# Side-chain replacements in a minibinder directed at DnaA

The target, from the chromosomal replication initiator protein DnaA of Gammaproteobacteria: MSSWVEVSLNTPAQLSLPLYLPDDETFASFWPGDNASLLAALQNVLRQEHSGYIYLWAREGAGRSHLLHAACAELSQRGDAVGYVPLDKRTWFVPEVLDGMEHLSLVCIDNIECVAGDELWEMAIFDLYNRILESGKTRLLITGDRPPRQLNLGLPDLASRLDWGANL

The starting design, a helical minibinder of 75 residues: DEEEVKEIYKFLHNFKNLYYRQVENTDSEAVVKQAIKFLKIFKKKIEKNKSLSEEDKEIFKEIIEEFLEKIEKRR

Predicted starting complex, target first:
Amino acid sequence: MSSWVEVSLNTPAQLSLPLYLPDDETFASFWPGDNASLLAALQNVLRQEHSGYIYLWAREGAGRSHLLHAACAELSQRGDAVGYVPLDKRTWFVPEVLDGMEHLSLVCIDNIECVAGDELWEMAIFDLYNRILESGKTRLLITGDRPPRQLNLGLPDLASRLDWGANL
Amino acid sequence: DEEEVKEIYKFLHNFKNLYYRQVENTDSEAVVKQAIKFLKIFKKKIEKNKSLSEEDKEIFKEIIEEFLEKIEKRR
């Protein structure tokens, strides 16, 4: 007999596939290991009432998405508006989904390496960054799998902005 | 394919949970507007997704449309 995690959905039978639900991905369930200072910096940005920016990079499987989900869960529980954009699934969207996100309290952009060289996505993210700077109330968390200078972004202004923030 | 179907279900489930968590704790019109925009764009992408059968496309489209109706009624 094998043990595994299975989550039931409140939907019709065609949705009975065992789907993992990340509801248990919180800061409390995150194992920081040697990353206590990263977690403290992230939580500090989340506590502030003005814009803040973090670029977080690590290898796949290091917990990047868990941290973004935890941030979304914490702020949404406080009554703040949040948005999460998984760029490894960018074919499910268009860059225009970013329009208006500068009105949210938190925007999380996961896996930015997936849009390296994609001019429309790079420009849309750069434009969002600038709108957030103007609004002053949105926290922006971006993750990738490598340091900003190694992303090979086609838009130098975006690469410079990523390097400008806290790199953890 | 079957893996993409599972990932779309997971995404939609997580999206719905995040949406409802937010609207229970905030009156933000931005949350509602962003959710509607996102779902309409996603529906169009589902309709054009070459990895999905026509049956799966119709199932996801129906799920998205039902959710959109619930959001619109709440406004």

The binder meets the target through its first two helices. At one end of the site, binder Phe11, Phe38, Ile41 and Phe42 gather around a hydrophobic patch formed by target Trp92, Phe93, Val94 and Val97. At the other, binder Gln22 hydrogen-bonds to the backbone of target Val82, in a strand. All structures and effects on binding described here are inferred by computation, not observed.

## 1. Gln22Tyr

Binder Gln22, in helix 1, lies against target Ala81 and Val82 and hydrogen-bonds to the Val82 backbone. Its replacement by tyrosine probably leaves the binder holding the target far less tightly. The mutant has no reliable pose. A bulky ring may be unable to fit where the amide meets the strand.

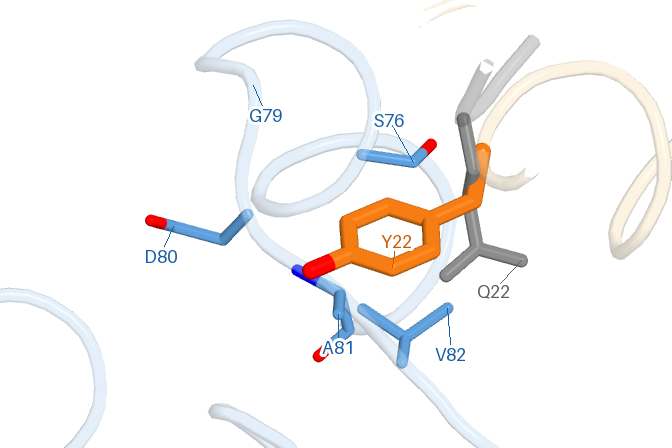
Gln22Tyr laid onto the earlier design's pose near target Ala81 and Val82, with the old side chain gray, the new one orange and target residues blue. The close-ups each come from a single predicted structure, whose polar contacts are dashed; the text counts only contacts that most of the models share.

## 2. Arg21Ser

Binder Arg21, in helix 1, rests against target Ser76. Versus the best design so far, Arg21Ser is predicted to bind about equally well, and it is not kept. The pose shifts and the serine hydrogen-bonds to Ser76, perhaps trading one modest contact for another.

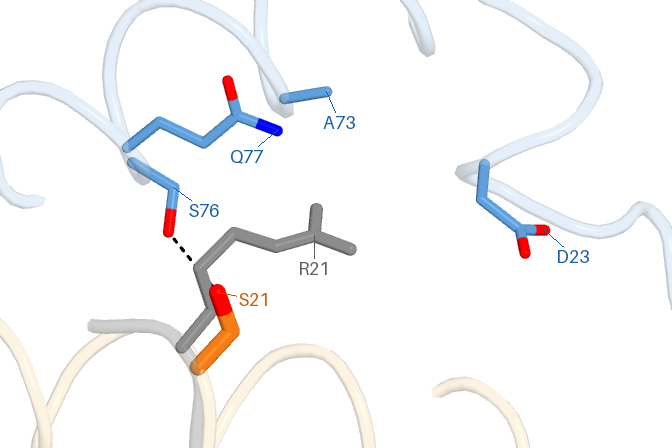
Arg21Ser beside target Ser76 and Gln77.

## 3. Lys45Met

Binder Lys45, in helix 2, lies along target Trp92 and Phe93. Evaluated for its effect on binding, Lys45Met is predicted to be neutral and is set aside. Methionine keeps these neighbours and adds target Val94, while binder Gln34 gains contacts with target Val97 and Met101. Lysine's hydrocarbon stem may already supply the packing needed here.

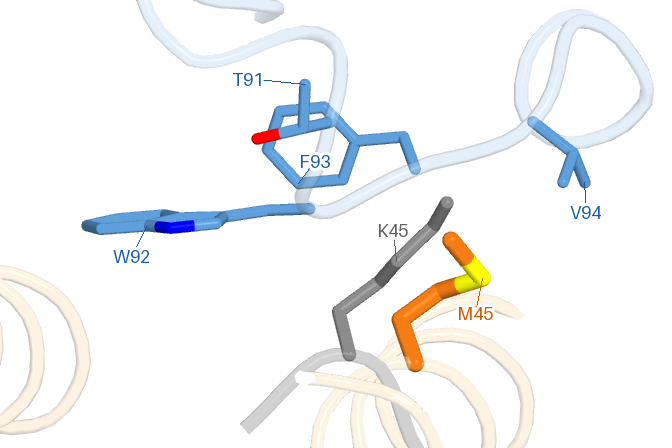
Lys45Met beside target Trp92, Phe93 and Val94.

## 4. Phe42Lys

Binder Phe42, in helix 2, contacts target Trp92. Phe42Lys probably loosens binding greatly. No dependable pose emerges, plausibly because a flexible, charged chain is a poor substitute for a ring against tryptophan.

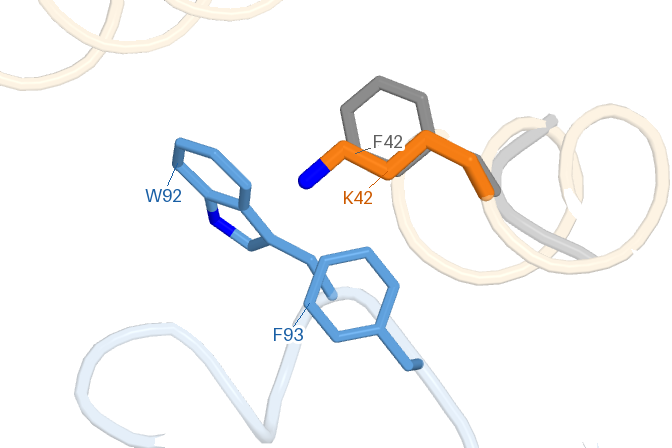
Phe42Lys laid onto the earlier design's pose, with target Trp92 and Phe93.

## 5. Ile41Phe

Binder Ile41, in helix 2, nestles among target Phe93, Val94 and Val97. Compared with the best design so far, Ile41Phe is predicted to bind worse. Its placement on the target is uncertain. Both residues are hydrophobic, so the likely difficulty is the ring's size and shape.

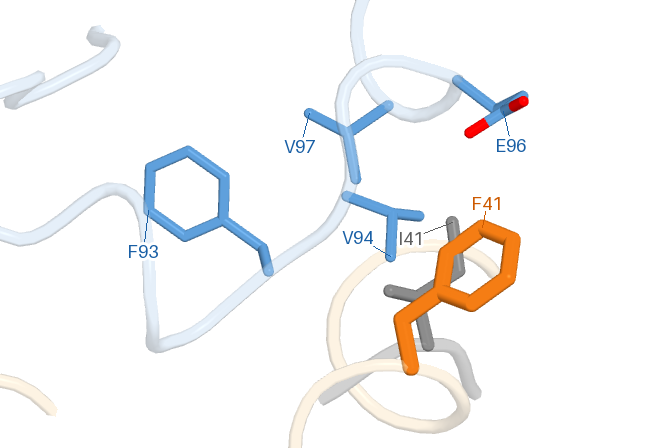
Ile41Phe among target Phe93, Val94 and Val97.

## 6. Asn14Phe

Binder Asn14, in helix 1, only grazes target Leu21 and Pro22. The computed verdict on Asn14Phe is strongly favorable, and this mutant becomes the best design so far. In a shifted pose, the ring sits against target His69 and Tyr84. Binder Gln22, Ala30 and Gln34 also gain contact with target Ser76, His103 and Met101, respectively. The phenylalanine appears to cover an aromatic surface that asparagine left unused.

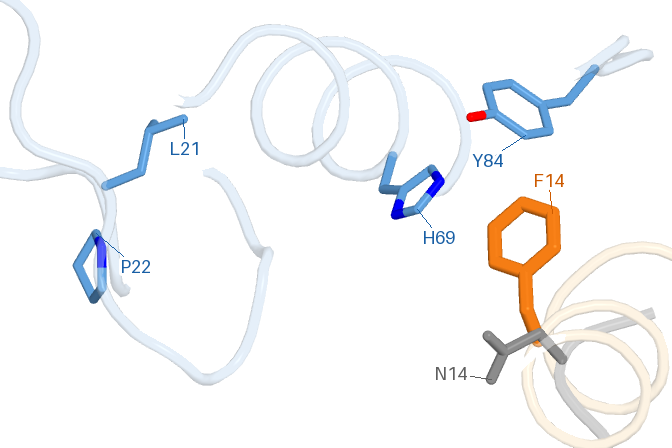
Asn14Phe with target Leu21, Pro22, His69 and Tyr84.

## 7. Glu7Lys, Gln22Tyr and Lys45Arg

Binder Glu7, in helix 1, forms a salt bridge with target Lys89 and touches Trp92. Binder Gln22 meets target Ser76 and Val82, and binder Lys45 meets target Trp92 and Phe93. Together, the replacements probably make binding much weaker. No reliable pose is found. Gln22Tyr was damaging alone and may suffice, although Glu7Lys also puts like charges where the salt bridge was.

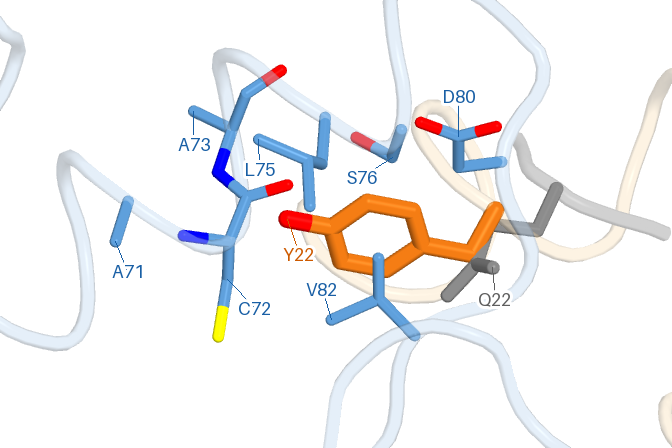
Gln22Tyr laid onto the earlier design's pose, near target Ser76 and Val82.

## 8. Glu7Tyr, Phe11Asn and Gln34Trp

Binder Glu7 pairs with target Lys89, and binder Phe11, also in helix 1, contacts target Trp92 and Phe93. Binder Gln34, in helix 2, touches target Met101 and Leu104 and hydrogen-bonds to the Asp99 backbone. Versus the best design so far, this mutant is predicted to bind far worse.

The pose moves. Tyr7 lies against target Pro86, Lys89 and Trp92 without the salt bridge, Asn11 only brushes target Pro86, and Trp34 bonds to the target backbone at Val97 instead. Losing the Phe11 ring is a plausible cause, but no replacement is isolated.

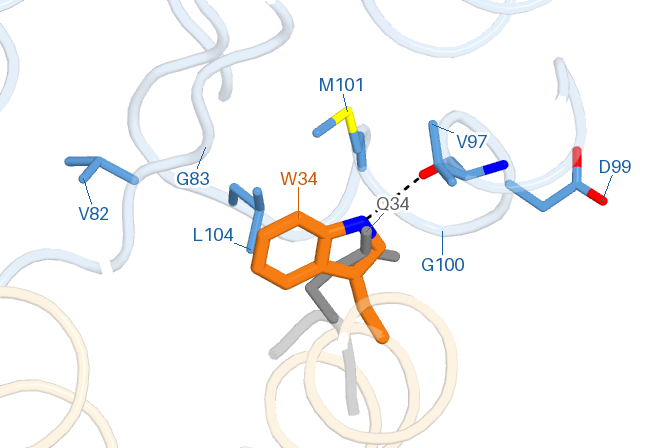
Gln34Trp among target Val97, Asp99, Met101 and Leu104.

## 9. Leu18Tyr, Gln34Glu and Phe42Met

Binder Leu18, in helix 1, touches target Cys72, while binder Gln34 bonds to the target's Asp99 backbone and binder Phe42 meets target Trp92. The predicted effect of replacing them together is strongly unfavorable. The mutant cannot be placed with confidence. Crowding at 18, a negative charge near target Asp99 and the lost ring at 42 could each contribute.

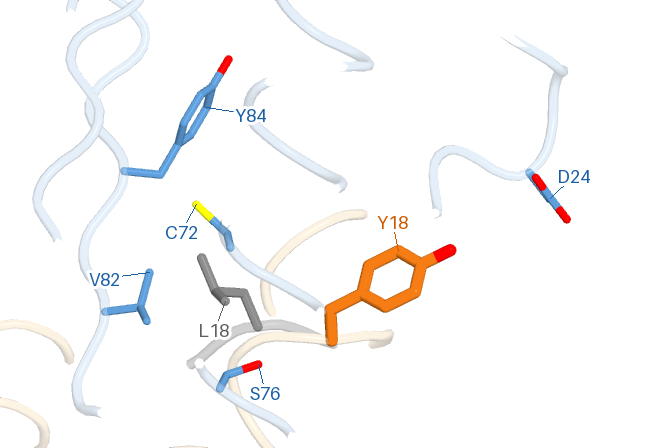
Leu18Tyr laid onto the earlier design's pose, near target Cys72, Val82 and Tyr84.

## 10. Glu4Leu

Binder Glu4, early in helix 1, hydrogen-bonds to target Trp92. Glu4Leu probably leaves binding about as tight as before, and it is not retained. Leucine makes only glancing contact with Trp92, suggesting that this peripheral hydrogen bond is worth little.

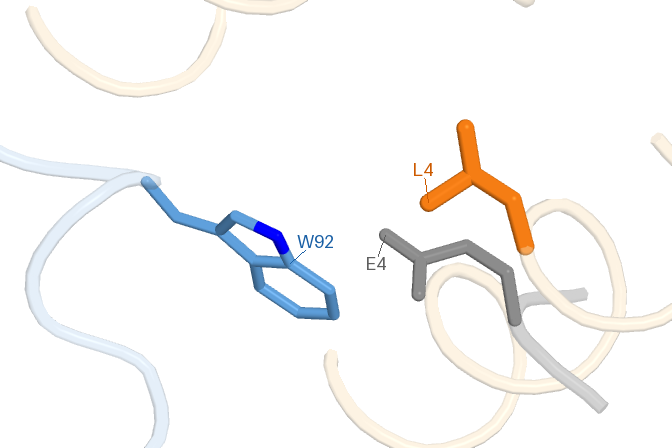
Glu4Leu beside target Trp92.

## 11. Phe14Tyr, Tyr19Glu and Ala30Asp

Binder Phe14 lies against target His69 and Tyr84, and binder Tyr19, also in helix 1, skims the target strand from Val82 to Tyr84. Binder Ala30, in helix 2, touches target His103. Against the best design so far, the mutant is expected to bind far worse. Each new residue keeps its predecessor's neighbours, although the pose shifts and binder Gln22 leaves target Ser76. The contacts do not explain so large a loss, though burying the added polar groups may be costly.

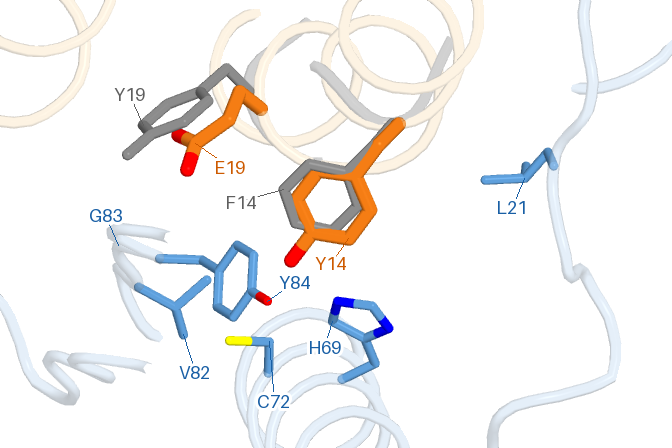
Phe14Tyr and Tyr19Glu near target His69, Val82 and Tyr84, with the old binder laid onto the new pose.

## 12. Ile41Val

Binder Ile41 sits among target Phe93, Val94 and Val97. The computed assessment of Ile41Val is neutral, so isoleucine stays. Valine reaches the same residues. Read alongside Ile41Phe, this suggests a space suited to compact, branched side chains.

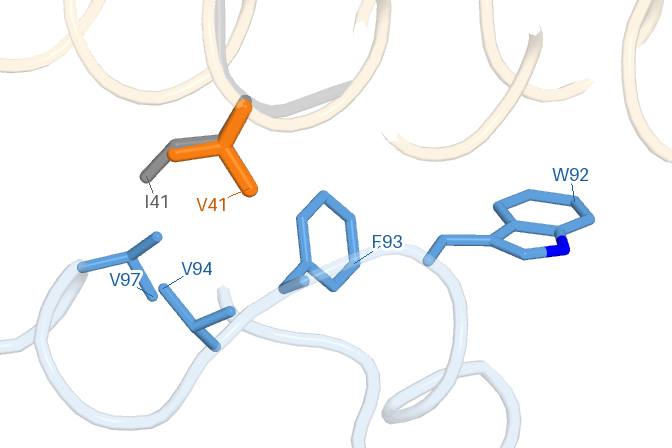
Ile41Val among target Phe93, Val94 and Val97.

## 13. Phe14Glu

Binder Phe14 covers target His69 and Tyr84. Phe14Glu probably leaves the binder much less tightly bound. Glutamate has only a slight contact with target Leu21, and the shifted binder loses the contacts with target Ser76, Met101 and His103 that arrived with phenylalanine. The ring therefore seems to help position the whole binder.

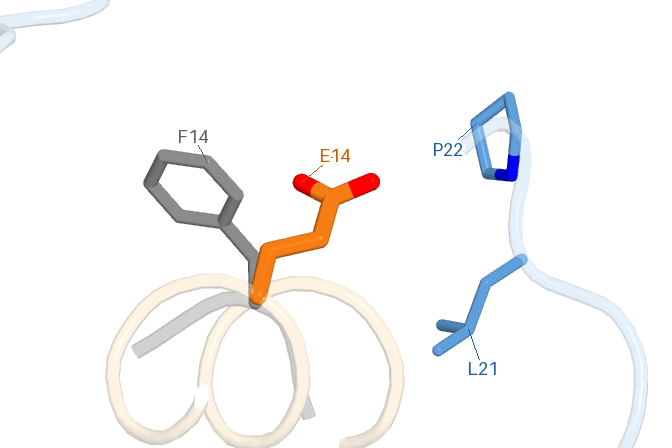
Phe14Glu near target Leu21 and Pro22, with the old binder laid onto the new pose.

## 14. Phe14Ser

Here serine replaces the binder ring that meets target His69 and Tyr84. Relative to the best design so far, Phe14Ser is predicted to bind far worse. Serine finds no lasting contact, the pose moves, and binder Gln22 and Lys37 lose their packing with target Ser76 and Val97. Since serine is uncharged, the missing ring is the likely problem it shares with glutamate.

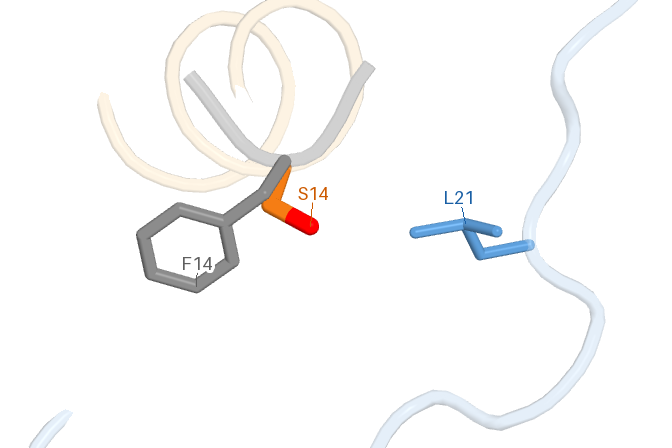
Phe14Ser near target Leu21, with the old binder laid onto the new pose.

## 15. Ala30Tyr

Binder Ala30 touches target His103. When Ala30Tyr is evaluated, the prediction for binding is strongly unfavorable. Tyrosine still meets His103, but the pose changes and binder Lys37 loses target Val97, while helix 1 gains contacts with target Val82, Pro86 and Lys89. The larger side chain may push helix 2 out of its preferred position.

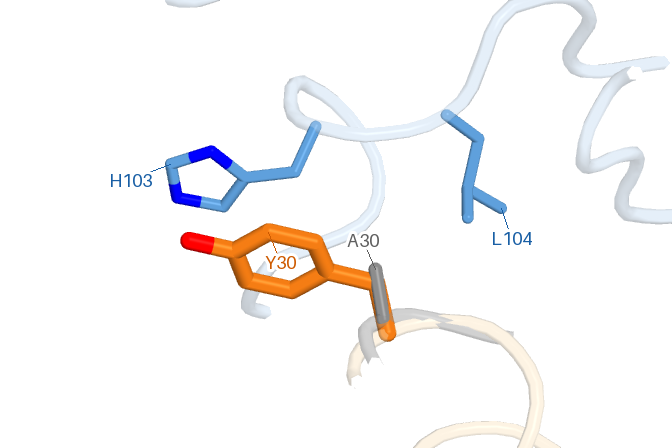
Ala30Tyr beside target His103 and Leu104, with the old binder laid onto the new pose.

## 16. Gln22Asn, Ile63Gln and Glu69Lys

Binder Gln22 touches target Ser76 and Val82 and bonds to the Val82 backbone. Binder Ile63 and Glu69, in helix 3, have no persistent target contact. These replacements probably tighten binding, and all are carried forward.

Asn22 keeps the backbone bond and lies against target Ala81. In the shifted pose, binder Phe11, Leu18 and Val31 gain target Pro86, Val82 and His103, respectively, while binder Gln34 and Lys37 lose their bonds to the target's Asp99 backbone. The shorter amide may seat helix 1 more closely. Gln63 and Lys69 remain clear of the target, but an indirect contribution cannot be excluded.

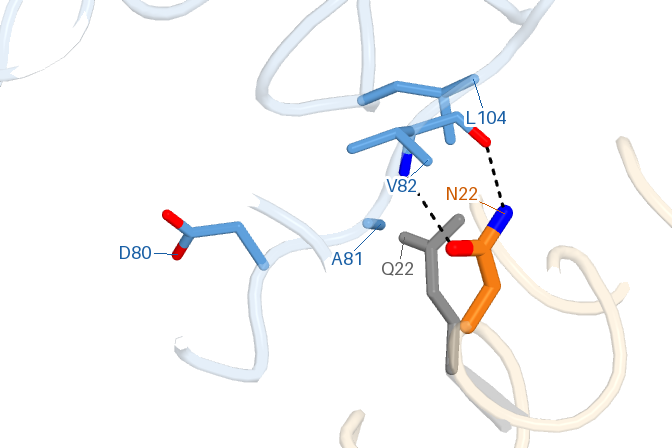
Gln22Asn beside target Ala81 and Val82, with the old binder laid onto the new pose.

## 17. Arg21Ser

Binder Arg21 now only skims target Ser76 and Gln77. Versus the best design so far, Arg21Ser is predicted to bind better, and it is kept. Serine again hydrogen-bonds to target Ser76. Binder Phe15 gains target Pro86 and Phe93, and binder Lys37 gains target Glu96, while binder Phe11 loses target Phe93 and binder Tyr19 loses target Gly83. This replacement was neutral in the starting design, perhaps because arginine then had a firmer contact to give up.

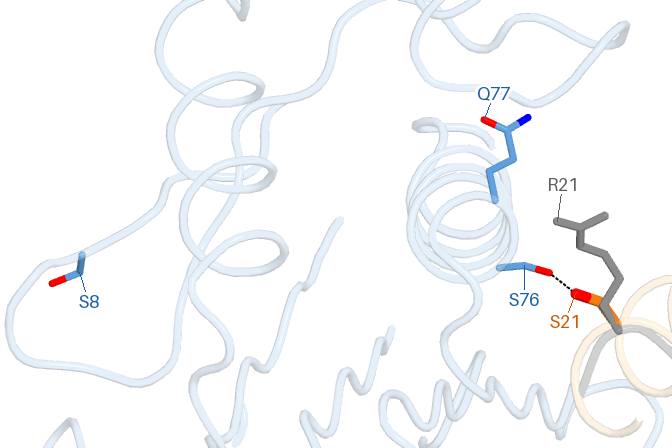
Arg21Ser beside target Ser76 and Gln77.

## The resulting design and what the target favors

The best design overall carries Asn14Phe, Arg21Ser, Gln22Asn, Ile63Gln and Glu69Lys. It has a confidently modelled interface and is predicted to bind far better than the starting design.

Its sequence: DEEEVKEIYKFLHFFKNLYYSNVENTDSEAVVKQAIKFLKIFKKKIEKNKSLSEEDKEIFKEQIEEFLKKIEKRR

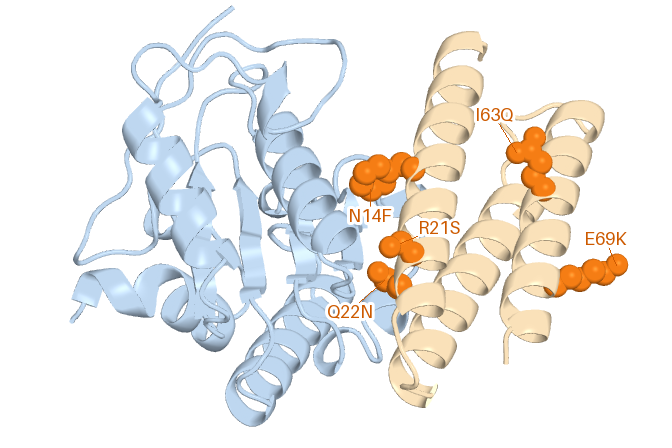
The final complex, with the target pale blue, the binder pale orange and side chains that differ from the start as orange spheres.

The predictions favor a broad hydrophobic face. Phenylalanine at binder position 14, against target His69 and Tyr84, has the clearest support. Binder Phe11, Phe15, Phe38 and Phe42 surround the target's Pro86, Trp92 and Phe93, although among them only position 42 is tested alone. Position 41 suits isoleucine or valine, while positions 4 and 45 show some tolerance.

At the other end of the site, the predictions favor modest side chains: an amide at binder position 22 for the target's Val82 backbone, alanine at 30 against target His103 and, in the final setting, serine at 21 for target Ser76. They disfavor aromatic bulk at binder positions 22, 30 and 41, small polar or acidic residues at 14, and lysine in place of the ring at 42.